A nanobody against a BON domain protein

The surface that this nanobody covered consisted of the exposed edge of a β-strand, the sheet beside it, a loop and part of a helix. It belonged to a BON domain-containing protein from Flavobacteriaceae.

Target sequence: MKQPLIETQDIQQKIKKAFERSAFIDAENIAVAINDHKVILSGKVHSLSEKNQAERVTFNAPGVYVVKNELEVEY

Starting nanobody: EVQLVESGGGLVEAGGSLRLSCVASGLTSSIHVMAWFRQVPGQEREFVSHIIWKGGSTYYADSVKGRFTISRDNAKNAMYLQMNELKPDDTAVYYCAATSSNVFSRSENDPNLFWGQGTQVTVSS

Computed backbone of the complex, before any changes:
């Protein structure tokens, strides 16, 4: 049985909680913009590992189909 | 509670420039992101650009990248949008928005988003 459609507010809440739970992501300089099922990550992170983890966390949220990862690594 | 007031809109010929301003007041210490949206009557508000308040990182919609520049002045609690190489398609009411959340929705009325009243930009051919 296919899952029901997930509303944008549900996606927003799931991503917010996932970022709050990740010890490796410093979200203070990250913005996550949601347009329907597309999510844009922007801002600055401290490593390529952190950039990749932010993308993985976002894709794991139910209802996210596309992630545009515009995070910049600031070493 | 945050209040936002836009200014700087007007009529300009294609190829021209305008600079929009947005001044925030009230409980501004909680602002995480400020953004510009625009709206043509009968259409949904379209994301234009945002700036992460603390670090100053910026992001632009593809339709304006290279032509528009968002900036901020923390001392004045002000955000700006420098709009260059304006096209008739840029005609819209431009809205300033602010949120205390690092996650926000561009397609729905996010209860953590605060909006200004808008400023009209008209680009003539």

Residues are numbered sequentially along each chain, without an antibody numbering scheme. All structures and outcomes here were computed, and none was tested by experiment.

At the start, the binder's CDR3 paired backbone to backbone with the target's strand at Val32 and Ile34 and reached the helix around Gln12. CDR1 and CDR2 met the stretch from Glu28 to Ala31, and CDR2 extended across the sheet. Each design was compared with the template, meaning the best sequence up to that point.

With the edit F104H, the binder was predicted to bind less strongly. Like the CDR3 phenylalanine it replaced, histidine kept backbone hydrogen bonds to the target's Val32 and Ile34 and lay against Ala33, although the binder's Ser105 lost its bond to the Ile34 backbone. A smaller, more polar ring may have covered the alanine less well.

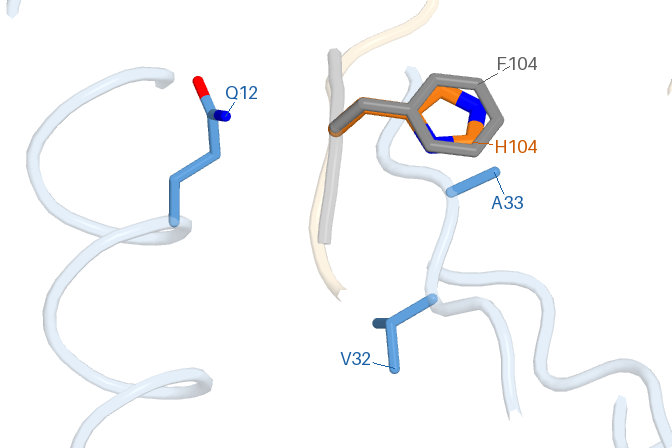
F104H near the target's Gln12, Val32 and Ala33, with the old side chain gray, the new one orange and target residues blue. Throughout, dashed lines are the polar contacts of just the one model drawn; only those that persist from model to model count as bonds in the text.

There was reason to expect that I52H made binding much weaker. In CDR2, Ile52 had rested against the target's Asn29, Ile30 and Ala31, whereas with histidine the complex could not be modelled reliably. A rigid, polar ring probably suited this spot poorly.

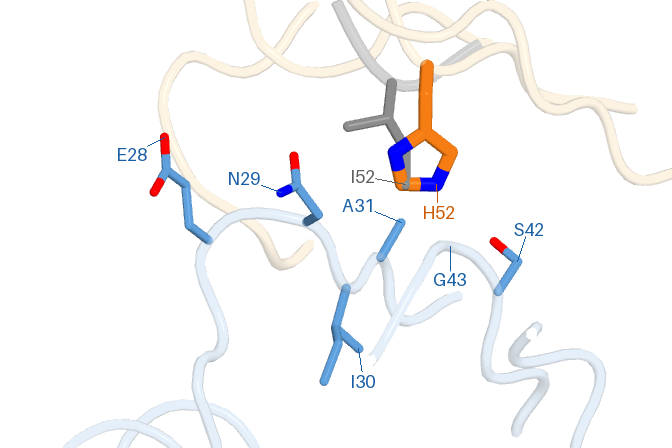
I52H beside the target's Glu28 to Ala31, Ser42 and Gly43.

For I52F, the computed consequence was a large loss in complex formation, again with no dependable structure. Since phenylalanine is hydrophobic, polarity alone could not explain both results at this position. The space beside the target's Ala31 seemed to fit a branched aliphatic side chain better than a ring.

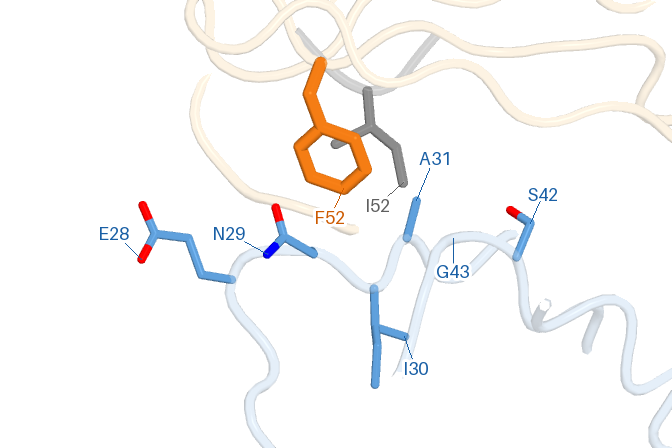
I52F with the target's Glu28 to Ala31, Ser42 and Gly43.

Edited by I52H and V103L together, the binder was predicted to bind far less strongly, and its placement was uncertain. In CDR3, Val103 had sat between the target's helix (Gln12, Ile15, Lys16) and strand (Val32, Ile34). Because I52H alone had caused a similar loss, this design said little about leucine.

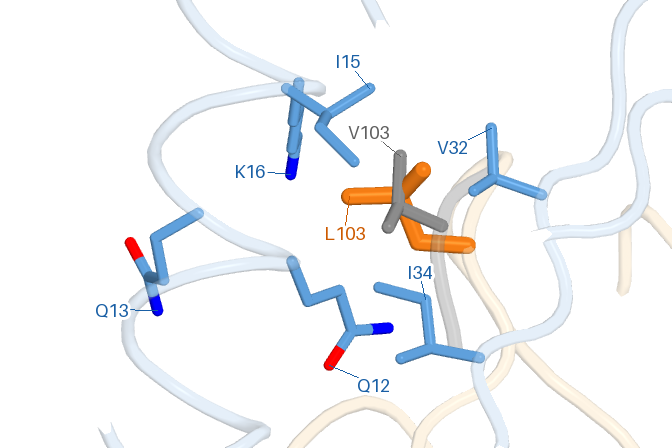
V103L among the target's Gln12, Gln13, Ile15, Lys16, Val32 and Ile34.

The pair V103A and S107G was expected to weaken binding greatly, and it gave no trustworthy complex. Alanine would fill less of the groove between helix and strand. The binder's Ser107 had made no lasting target contact, but glycine there could have loosened CDR3, so neither edit could be singled out.

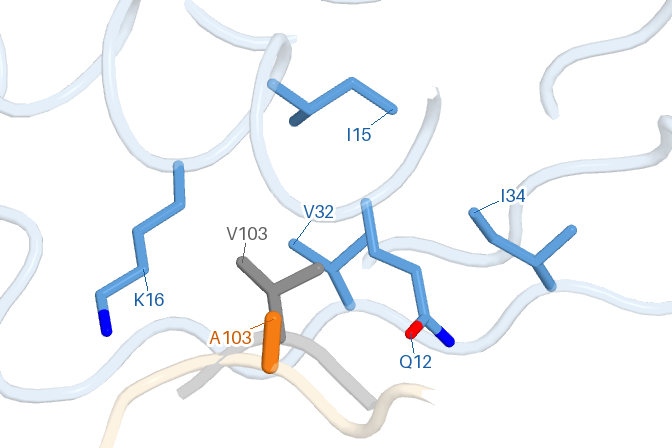
V103A among the target's Gln12, Ile15, Lys16, Val32 and Ile34.

N109F brought a predicted gain in complex formation. Asn109 in CDR3 had no stable partner on the target, while phenylalanine reached the target's Leu5, plausibly burying some hydrophobic surface. The binder's Ser105 lost its bond to the Ile34 backbone here too, so losing that bond did not necessarily spoil a design. N109F entered the template.

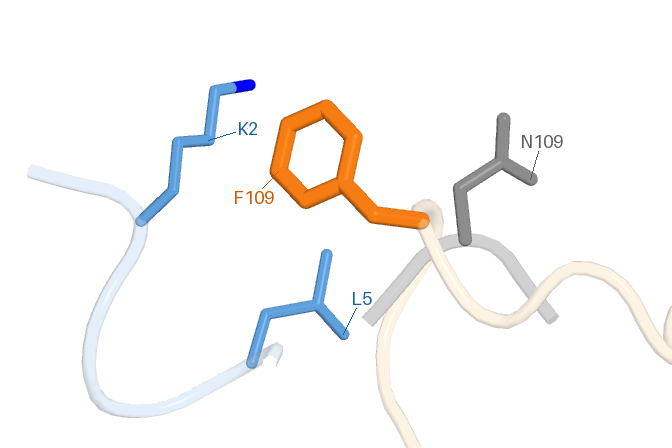
N109F near the target's Lys2 and Leu5.

With R106I, the binder was predicted to bind more strongly. Isoleucine preserved arginine's backbone bond to the target's Ile34 and its contact with Ala33, and added Asn35. Side chains branched at the β-carbon favor strand conformations, which may have steadied this part of CDR3. The binder's Ser107 now touched Asn35 and bonded to the Asp36 backbone, and its Asp62 regained a salt bridge to Lys68, while its Tyr59 and Pro111 drew away from Ser42 and Gln9, respectively. R106I was carried forward.

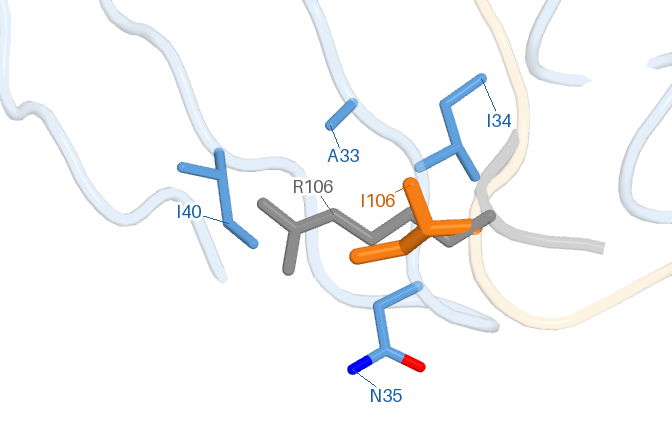
R106I beside the target's Ala33, Ile34, Asn35 and Ile40.

There was reason to expect weaker binding from P111D. The CDR3 proline had only grazed the target's Gln9, and aspartate made no persistent contact. So small a change at the interface hardly explained the result, though proline may have helped the loop hold its shape.

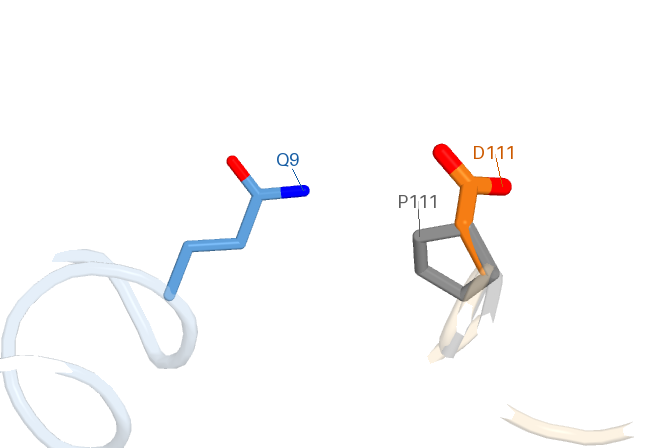
P111D near the target's Gln9.

For N102F with S105R, the computed consequence was a gain. Asn102 had offered only a backbone bond to the target's Val32. Phenylalanine kept it and nestled among Lys16, Phe19, Glu20, Ala27 and Val32, a partly hydrophobic site suited to a ring. Nearby in CDR3, Ser105 had just brushed the target's Thr8, Gln12 and Ile34, whereas the longer arginine lay along Thr8, Gln9 and Gln12 and hydrogen-bonded to Gln12. Either edit or both could have supplied the benefit, and both joined the template.

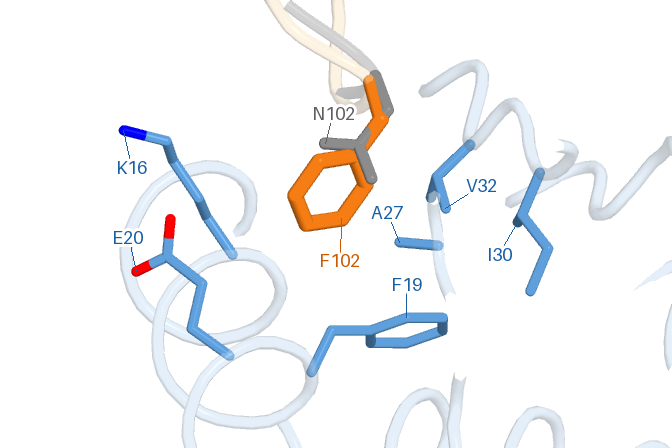
N102F among the target's Lys16, Phe19, Glu20, Ala27, Ile30 and Val32.

Carrying S30R, the binder was predicted to bind about as strongly as before. Neither serine nor arginine at this CDR1 position engaged the target consistently, so the added charge apparently found no partner. The template kept serine.

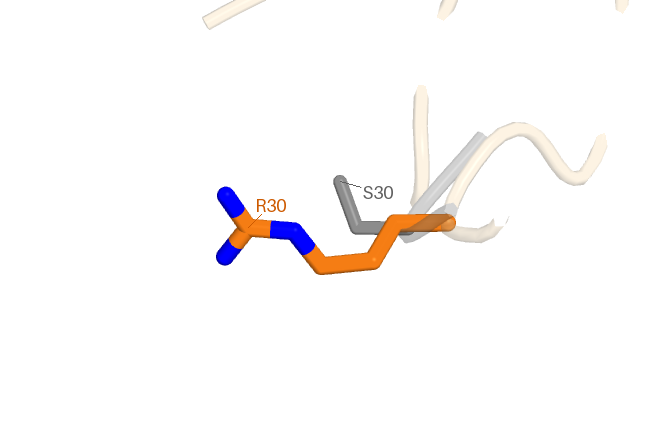
S30R, with no target residue close enough to be drawn.

F104E was expected to make binding far weaker, and no reliable arrangement of the chains emerged. Phenylalanine had covered the target's Ala33 in the middle of the strand pairing. Burying a charge there would be costly, and together with the histidine result this suggested a preference for a nonpolar side chain.

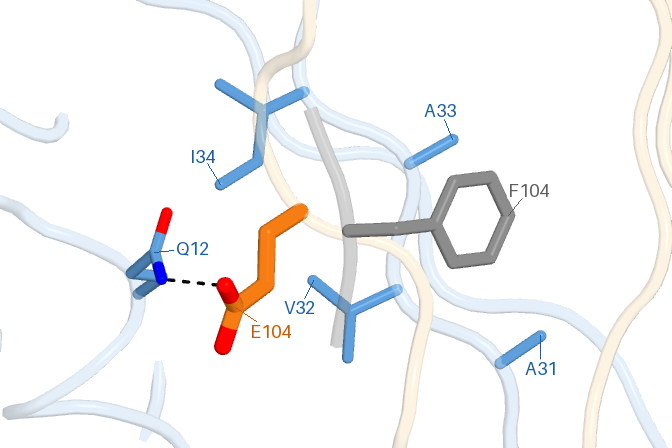
F104E beside the target's Gln12 and Ala31 to Ile34.

I106V with S107A made essentially no computed difference to complex formation. Valine retained the backbone bond to the target's Ile34 and the contact with Asn35, but no longer reached Ala33. Alanine still touched Asn35 without serine's bond to the Asp36 backbone. The lost contacts seemed dispensable, and valine shares isoleucine's liking for strands. Neither edit was adopted.

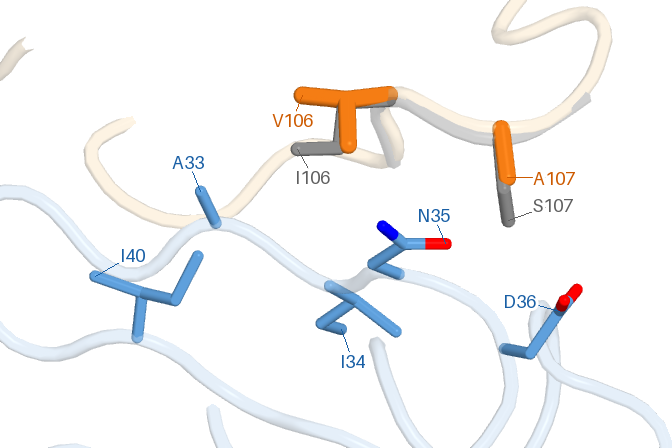
I106V and S107A along the target's Ala33 to Asp36, with Ile40.

Edited by V103L alone, the binder was predicted to bind less strongly. Leucine touched the target's Ile15 as well as Gln12, Lys16 and Val32, but gave up valine's contact with Ile34 and its backbone hydrogen bond to Gln12. The longer side chain probably sat differently in the groove, suggesting that shape mattered as well as hydrophobicity.

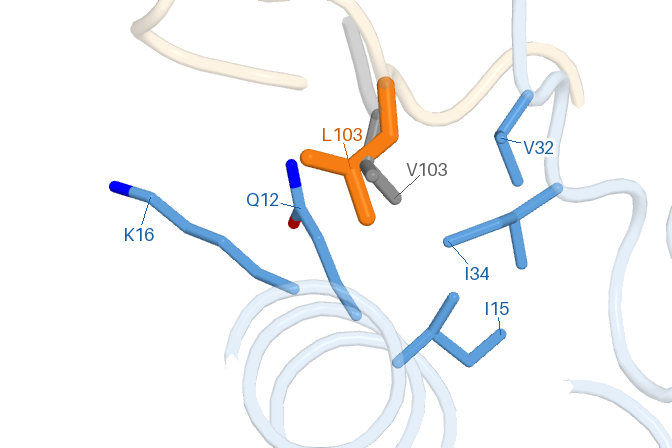
V103L between the target's Gln12, Ile15 and Lys16 and its Val32 and Ile34.

There was reason to expect that H32Q with G55K weakened binding. In CDR1, His32 had leaned on the target's Glu28 and bonded to the Ile30 backbone, while glutamine only skimmed Ala27 and Glu28. In CDR2, lysine touched the target's Asn29 but lacked the backbone bond Gly55 had made to it. Either lost bond could have contributed.

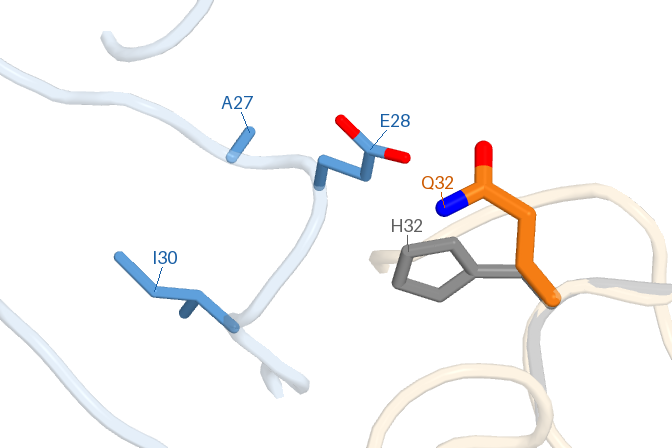
H32Q near the target's Ala27, Glu28 and Ile30.

For K54Y with D110Q, the predicted consequence was a loss. Tyrosine in CDR2 had no regular target contact, forfeiting lysine's salt bridge to Glu28, and glutamine in CDR3 reduced aspartate's hydrogen bond with the target's Gln12 to a faint touch. Elsewhere the binder's Val103 gained Ile15, but its Phe102 side chain slipped off Val32 and its Ser107 left Asn35 and Asp36. Both charges may have been useful, though their effects were not separated.

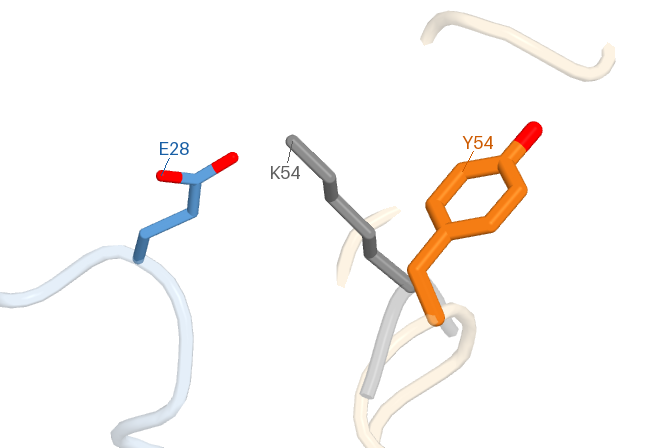
K54Y near the target's Glu28.

With Y59S and F104L, the binder was predicted to bind less strongly. Tyr59 in CDR2 had spanned the target's Ile40 and Glu70 and hydrogen-bonded to Lys68, whereas serine only bonded to Glu70. The binder's Lys65 formed a salt bridge with Glu70 but also approached the like-charged Lys68. Leucine at 104 reproduced phenylalanine's contacts, which pointed toward the missing tyrosine without clearing leucine.

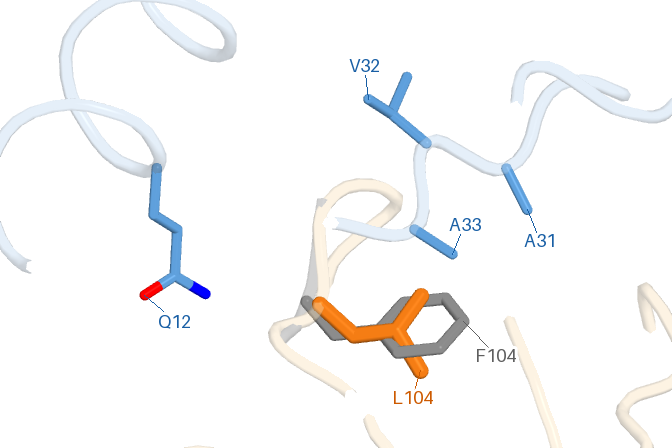
F104L beside the target's Gln12, Ala31, Val32 and Ala33.

The best design overall carried N102F, S105R, R106I and N109F, all in CDR3. It was predicted to bind far better than the starting nanobody, and its interface was modelled with confidence. In that structure the binder's Glu108 also bonded to the target's Thr8, while Phe109 no longer showed a steady contact with Leu5, leaving its role uncertain.

Final sequence: EVQLVESGGGLVEAGGSLRLSCVASGLTSSIHVMAWFRQVPGQEREFVSHIIWKGGSTYYADSVKGRFTISRDNAKNAMYLQMNELKPDDTAVYYCAATSSFVFRISEFDPNLFWGQGTQVTVSS

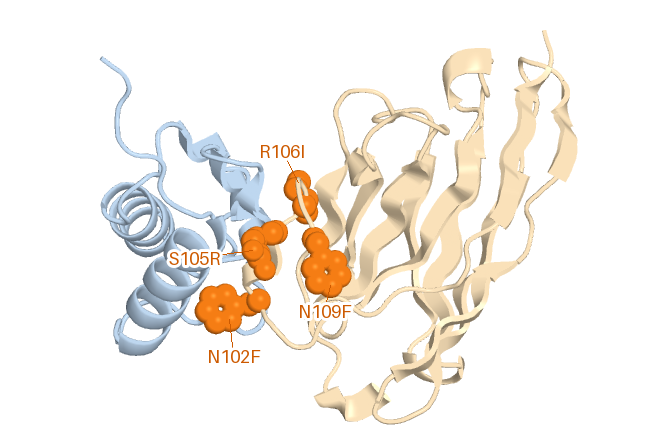
The final complex, with the target pale blue, the binder pale orange and side chains that differ from the start as orange spheres.

For this target, the predictions favored a CDR3 paired backbone to backbone with Val32 and Ile34 and lined with nonpolar side chains. On the binder, that meant valine in the groove at 103, phenylalanine at 104 and a β-branched residue at 106. They also favored, as a pair, a ring at 102 toward the target's Phe19 and arginine at 105 along the helix, as well as phenylalanine at 109.

Around this core, the predictions favored keeping the binder's Ile52 against the target's Ala31. On the weaker evidence of paired edits, they supported His32, Lys54 and Gly55 around the target's Glu28 to Ile30, Tyr59 across the sheet and Asp110 at Gln12. The binder edits to avoid were rings at 52, polar or acidic residues at 104, leucine at 103 and aspartate in place of Pro111.